User: Which surface does this minibinder cover on its target, an HTH LytTR-type domain-containing protein from Bacteroidota?

Target: MKPVETGDQPVEYIFAGGMSFRYLNMLLNEELTIMRRKDTGSGEIPDAGKRILVRKGREFMVIRYEDVAYFFIENGVSYLIDAKSHCKYIMAQPLRNIELTVNSKYFFRVTKKYLVNINAVVKFRPMKKGKLEVQLSPDPKEAVVISQLKAGTFKRWLMEN

Starting binder: DEDKDLERLIKKAREIAKKNGLSEEDIQLLKHFVMYNMEDGKTEEEILKAIKVMIDELIKQQQ

Computed backbone of the complex, before any changes:
Amino acid sequence: MKPVETGDQPVEYIFAGGMSFRYLNMLLNEELTIMRRKDTGSGEIPDAGKRILVRKGREFMVIRYEDVAYFFIENGVSYLIDAKSHCKYIMAQPLRNIELTVNSKYFFRVTKKYLVNINAVVKFRPMKKGKLEVQLSPDPKEAVVISQLKAGTFKRWLMEN
Amino acid sequence: DEDKDLERLIKKAREIAKKNGLSEEDIQLLKHFVMYNMEDGKTEEEILKAIKVMIDELIKQQQ
Repeated sequence: MKPVETGDQPVEYIFAGGMSFRYLNMLLNEELTIMRRKDTGSGEIPDAGKRILVRKGREFMVIRYEDVAYFFIENGVSYLIDAKSHCKYIMAQPLRNIELTVNSKYFFRVTKKYLVNINAVVKFRPMKKGKLEVQLSPDPKEAVVISQLKAGTFKRWLMEN
Repeated sequence: DEDKDLERLIKKAREIAKKNGLSEEDIQLLKHFVMYNMEDGKTEEEILKAIKVMIDELIKQQQ
């Protein structure tokens, strides 16, 4: 466990994807290390206590995964919504990368655009052709409709977790 | 070749961000966005369009 320091020391944070910000930055920036490890050990489930560093104006905010209501995509940009503040924060990672790092017990990819925390699901109702309309908290800007293909899996996920 | 495309795209993002008064931390966020999305197979056009959205959002947060 590395201490968090003020001053000149960089603070180590975990982005979605399981890599520390400092380590990822080293791989992608100065050296342009071409040797990418195929260890995309995406099968590892991150600790539920993991935190995400985001920007809010001049401040860095620390958000715990359990405090995220949902991640979503808008205009090609991934965001997270904080369950407590309802604030929206920019994510650098595509939703696909985020999905690989979160605990599937608590997060479910309801659509191509939404990756939701189980605690953000308020209710759902059946629609035509086996689809489900899902109500999230906080309210999203658009209707969230789960395909027939995913409806059964979504219901099981809700009941078992 | 792909490394050259990455470097060019990051340079463009940095230039746009600096013109808009964004901090070095915001520039690092944009750099990571470029890296992740190129690896995810996004086109340069898609990435640049999204960068403009991100920069607008970041500017609003400074107010």

Expert: It covers strands and loops around target Ile90, Ala92 and Pro94, a nonpolar patch flanked by Arg55 and Arg96, using its second and third helices. Every structure and binding outcome here is computed rather than measured. Each trial alters the template, the best binder so far.

User: Does the variant with leucine 29 to alanine and methionine 35 to glutamine lose affinity?

Expert: Yes, predicted affinity drops sharply, and no reliable pose emerges. Binder Leu29, in helix 2, rests on target Ile90 and Ala92, which alanine probably cannot cover. Binder Met35 has no steady contact to lose.

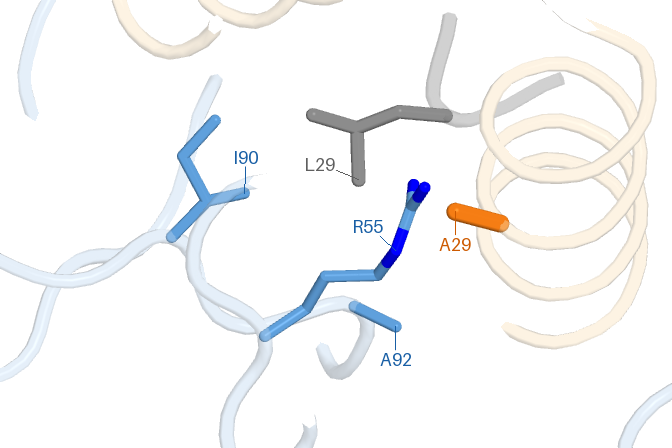
Leucine 29 to alanine (old side chain gray, new orange) with target Arg55, Ile90 and Ala92 (blue). These views use one predicted model apiece and draw its polar contacts as dashes; the text goes by what most predictions agree on, which may be fewer bonds.

User: Does leucine 29 to alanine with valine 53 to isoleucine damage the interface?

Expert: Yes, binding likely suffers badly, with placement uncertain. Enlarging binder Val53, which meets target Asn75 and Val77 from helix 3, apparently cannot offset the missing leucine.

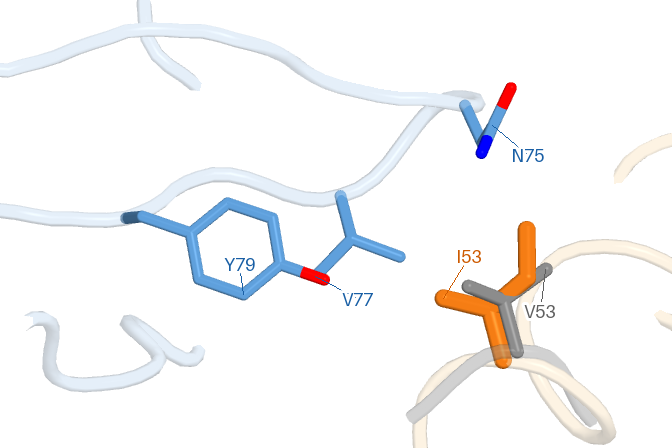
Valine 53 to isoleucine with target Asn75, Val77 and Tyr79.

User: Would glutamine 28 to phenylalanine and alanine 50 to tyrosine help or hurt?

Expert: Hurt, severely, in the prediction. Phenylalanine reaches target Met19, and tyrosine adds target Asn75 to alanine's Gly76 contact. But the binder shifts and its Leu29 leaves target Ile90, suggesting the added bulk displaces it.

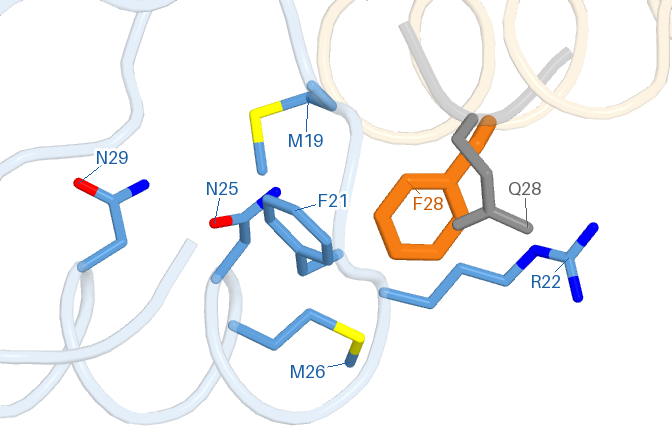
Glutamine 28 to phenylalanine with target Met19 and Phe21.

User: Glutamate 7 to glutamine and glutamate 39 to lysine: keep or toss?

Expert: Keep; predicted binding improves, making this the template. Neither position touches the target steadily before or after, so contacts don't explain the gain.

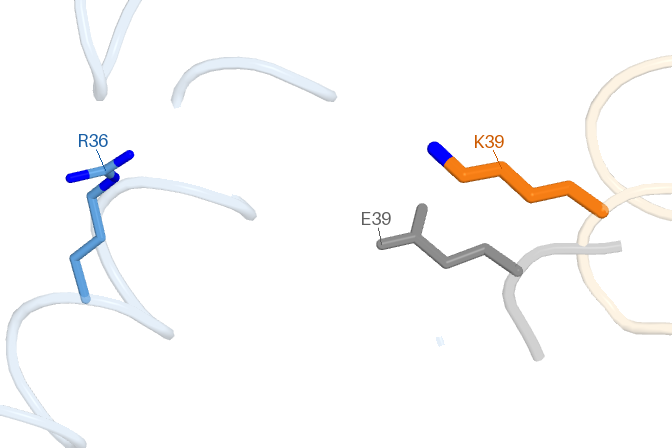
Glutamate 39 to lysine with target Arg36.

User: After leucine 29 to alanine and glutamine 61 to lysine, does the binder attach better?

Expert: No, modelled attachment is far weaker, without a dependable pose. Binder Gln61 only grazes the target, so losing leucine is again the likelier cause.

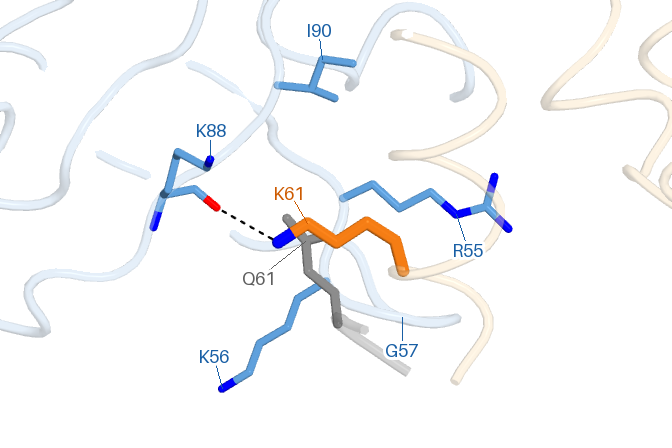
Glutamine 61 to lysine with target Arg55, Lys56, Gly57 and Lys88.

User: Do histidine 32 to phenylalanine and glutamine 61 to tyrosine cost affinity?

Expert: Yes, predicted affinity falls. Tyrosine hydrogen-bonds to the backbone of target Lys88, but histidine's packing on target Leu24 gives way to a glancing Ala92 contact. The binder shifts, and its Glu25 loses packing against target Arg55.

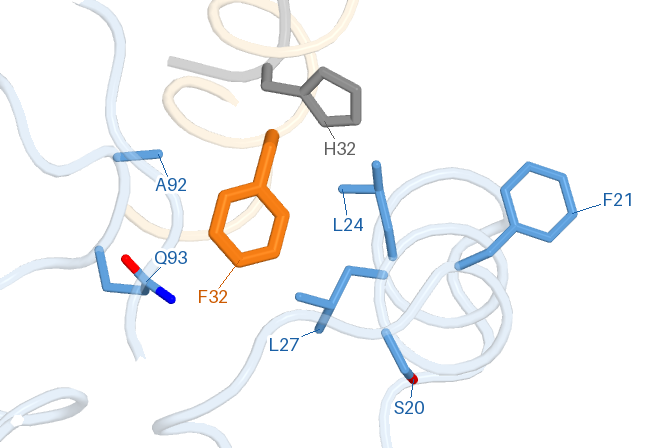
Histidine 32 to phenylalanine with target Leu24 and Ala92.

User: Do glutamate 25 to aspartate and asparagine 37 to histidine damage the interface?

Expert: No, they likely benefit binding, and both enter the template. In a shifted pose, the shorter acid stays against target Arg55 and Phe60 and gains a salt bridge to that arginine. Where asparagine merely brushes, histidine hydrogen-bonds to target Ala92's backbone and lies against Pro94. Either could account for the gain.

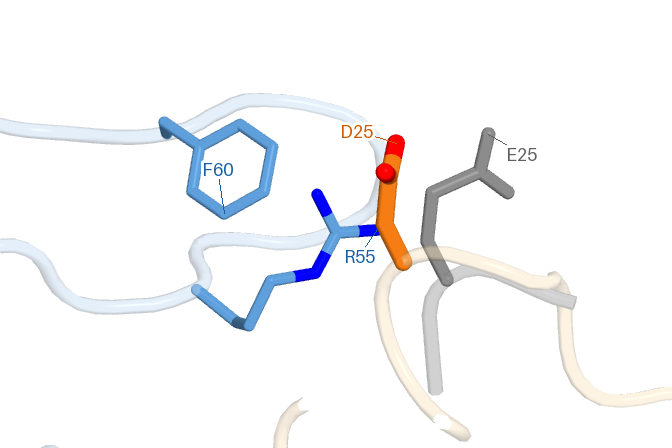
Glutamate 25 to aspartate with target Arg55 and Phe60.

User: Would histidine 32 to threonine and methionine 35 to isoleucine help or hurt?

Expert: Neither, by prediction, so the template stays. Threonine meets target Met19 and Ala92, and isoleucine reaches the target's own Met35. Binder Tyr36 trades target Ala92 for Asn97. Extra contacts need not mean improvement.

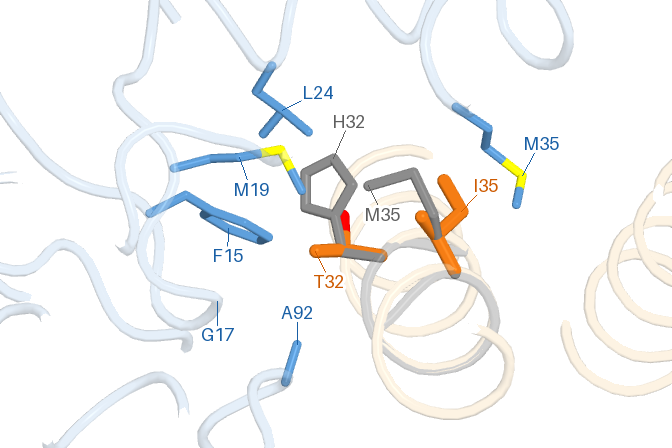
Histidine 32 to threonine and methionine 35 to isoleucine with target Met19, Met35 and Ala92, the old binder overlaid on the new pose.

User: Lysine 39 to methionine and leucine 58 to tyrosine: keep or toss?

Expert: Toss; predicted binding worsens greatly, leaving no trustworthy pose. Binder Lys39 lacks a steady partner, whereas Leu58 in helix 3 sits against target Ile90, where a large, polar-tipped ring may fit poorly.

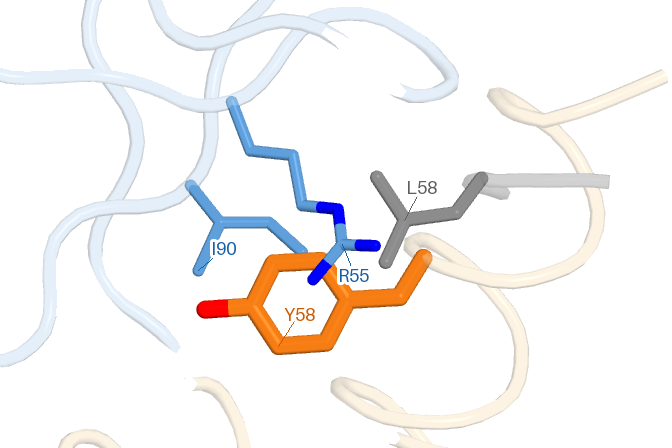
Leucine 58 to tyrosine with target Arg55 and Ile90.

User: After leucine 58 to valine and glutamine 61 to alanine, is attachment better?

Expert: No, it is expected to be much weaker. The pose moves, valine scarcely reaches target Ile90, and alanine only skims target Gly57. Valine seems too short here.

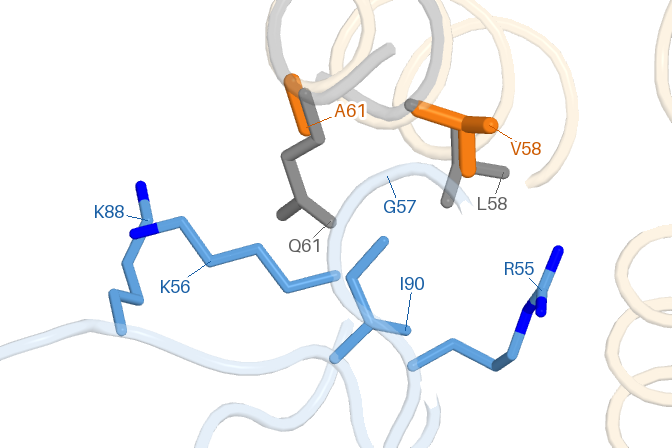
Leucine 58 to valine and glutamine 61 to alanine with target Gly57 and Ile90.

User: Is affinity lost with leucine 29 to methionine and tyrosine 36 to phenylalanine?

Expert: Yes, computed affinity declines. Methionine keeps target Ile90 but swaps Ala92 for Gly17 and Arg55. Phenylalanine, lacking a hydroxyl, loses the hydrogen bond to target Gln93. The binder shifts, and its Met54 leaves target Ile90.

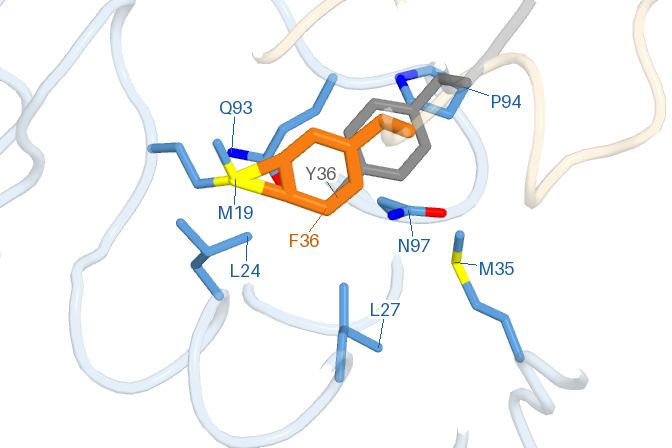
Tyrosine 36 to phenylalanine with target Leu24, Leu27, Gln93 and Pro94.

User: Do aspartate 25 to methionine and aspartate 26 to glutamate harm the interface?

Expert: Yes, binding likely suffers. Both salt bridges to target Arg55 vanish as the pose changes. A backbone hydrogen bond from methionine to that arginine, and glutamate's contact with target Gly57, appear to be poor compensation.

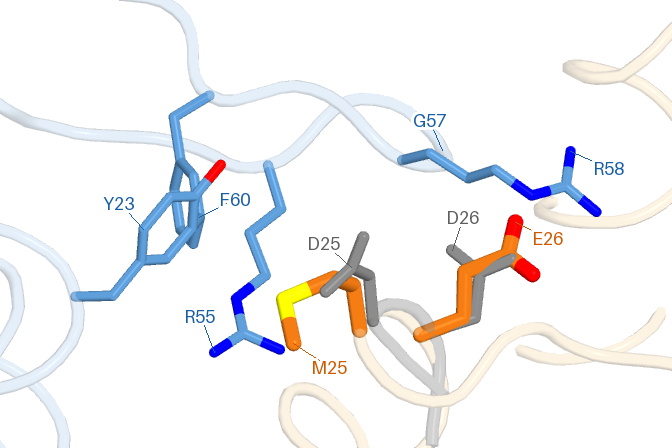
Aspartate 25 to methionine and aspartate 26 to glutamate with target Arg55, Gly57 and Phe60.

User: Would histidine 32 to aspartate and isoleucine 59 to alanine help or hurt?

Expert: Help, the prediction says, and this becomes the template. Aspartate grazes target Ala92, as histidine does, and also Arg22, whose charge may attract it. Binder position 59 still has no steady contact, while binder Gln62 gains target Arg58. Neither substitution can be credited alone.

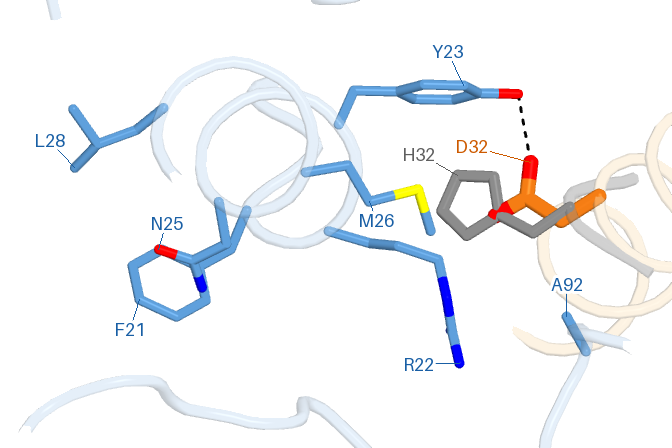
Histidine 32 to aspartate with target Arg22 and Ala92.

User: Aspartate 26 to glutamate and leucine 58 to phenylalanine: keep or toss?

Expert: Toss; modelled binding worsens. The salt bridge to target Arg55 and packing against Ile90 survive, but binder Gln62 loses target Gly57 and Arg58. The larger side chains may hold the helix end away.

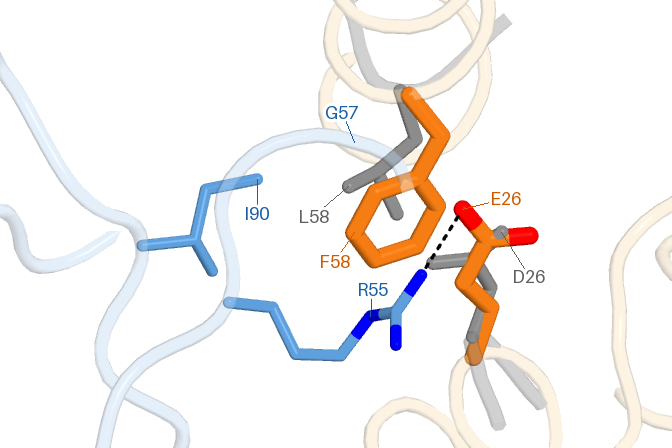
Aspartate 26 to glutamate and leucine 58 to phenylalanine with target Arg55, Gly57 and Ile90.

User: Does the binder attach better after leucine 29 to aspartate and tyrosine 36 to asparagine?

Expert: No, predicted attachment is far poorer, with no credible pose. Aspartate would put charge against nonpolar target Ile90 and Ala92, and asparagine probably cannot span target Ala92, Gln93 and Pro94 as tyrosine does.

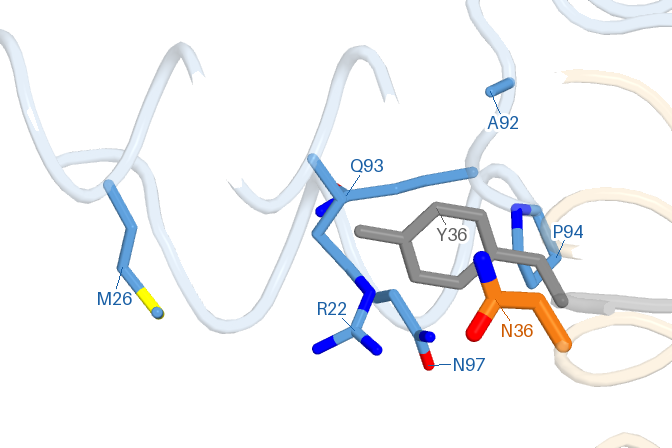
Tyrosine 36 to asparagine with target Ala92, Gln93 and Pro94.

User: Do serine 23 to alanine and glutamine 62 to leucine reduce affinity?

Expert: No, predicted affinity is roughly preserved, and the template stands. Binder loop position 23 still brushes target Arg55, and leucine, like glutamine, rests on target Gly57 and Arg58.

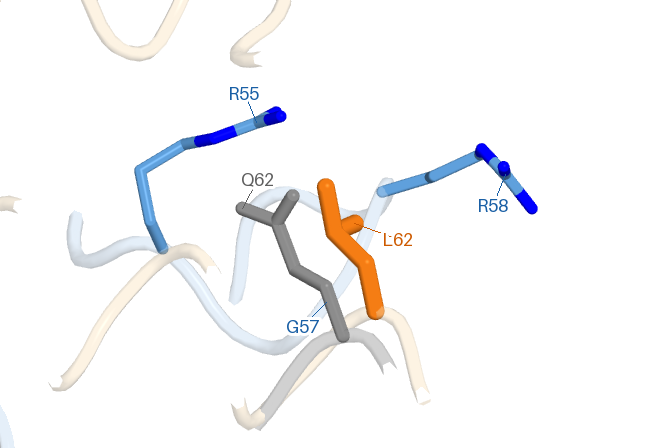
Glutamine 62 to leucine with target Gly57 and Arg58.

User: Do leucine 29 to phenylalanine and tyrosine 36 to tryptophan damage the interface?

Expert: Yes, binding likely weakens. The bigger side chains reach more surface, but the hydrogen bond to target Gln93 goes. Binder Asp25 loses its bridge to target Arg55, and binder Leu58 leaves target Ile90, perhaps through crowding.

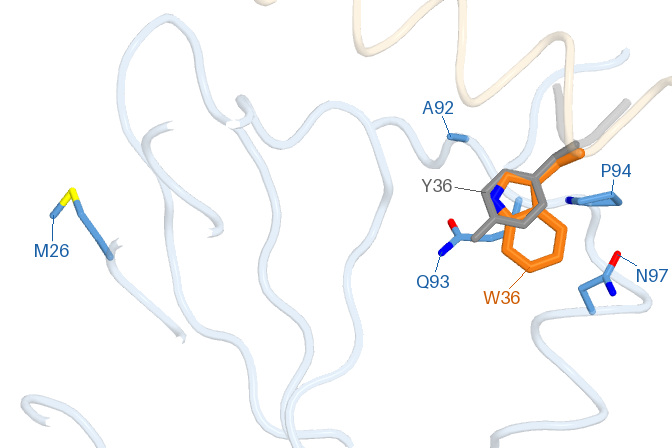
Tyrosine 36 to tryptophan with target Gln93, Pro94 and Asn97.

User: Would aspartate 32 to asparagine and glutamate 57 to glutamine help or hurt?

Expert: Neither, really, as modelled, so the template is unchanged. Glutamine retains the hydrogen bond and packing with target Tyr79, while asparagine drops the faint contact with target Arg22. Neither charge seems essential.

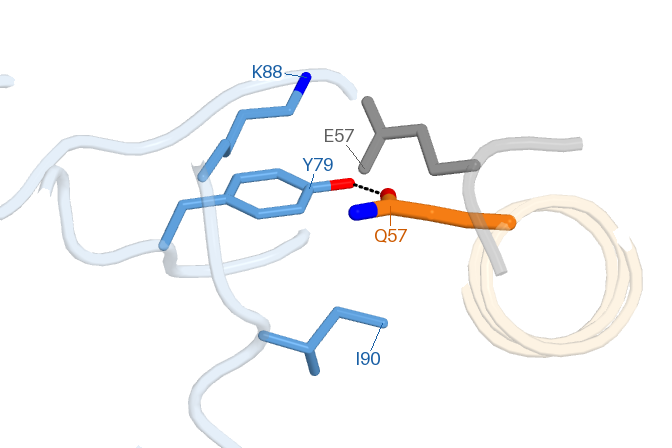
Glutamate 57 to glutamine with target Tyr79, Lys88 and Ile90.

User: Which design is best overall?

Expert: The template carrying Gln7, Asp25, Asp32, His37, Lys39 and Ala59, predicted to bind far better than the start: DEDKDLQRLIKKAREIAKKNGLSEDDIQLLKDFVMYHMKDGKTEEEILKAIKVMIDELAKQQQ

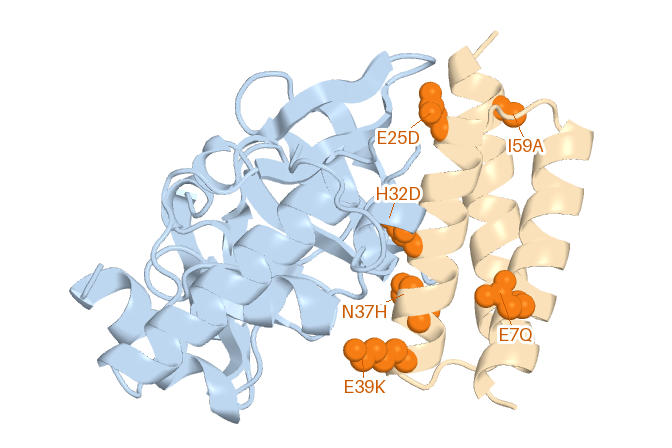
The final complex, target pale blue and binder pale orange, with substituted side chains as orange spheres.

User: What does this target want from a binder?

Expert: Substitutions come in pairs, so individual roles are inferred. The predictions favor medium-sized nonpolar side chains on the central patch: binder Leu29 on target Ile90 and Ala92, and binder Leu58 on that same isoleucine, supported by binder Phe33 and Met54.

Around these, they favor aspartates at binder 25 and 26 for target Arg55, binder Tyr36 for target Gln93, and binder His37 for target Ala92's backbone. Binder 57 can be glutamate or glutamine, hydrogen-bonding to target Tyr79. Binder Asp40, never varied, pairs with target Arg96.

They disfavor shrinking or enlarging either leucine, putting charge on the nonpolar patch, giving up the Arg55 salt bridges, and adding bulky rings that gain new contacts at the expense of existing ones.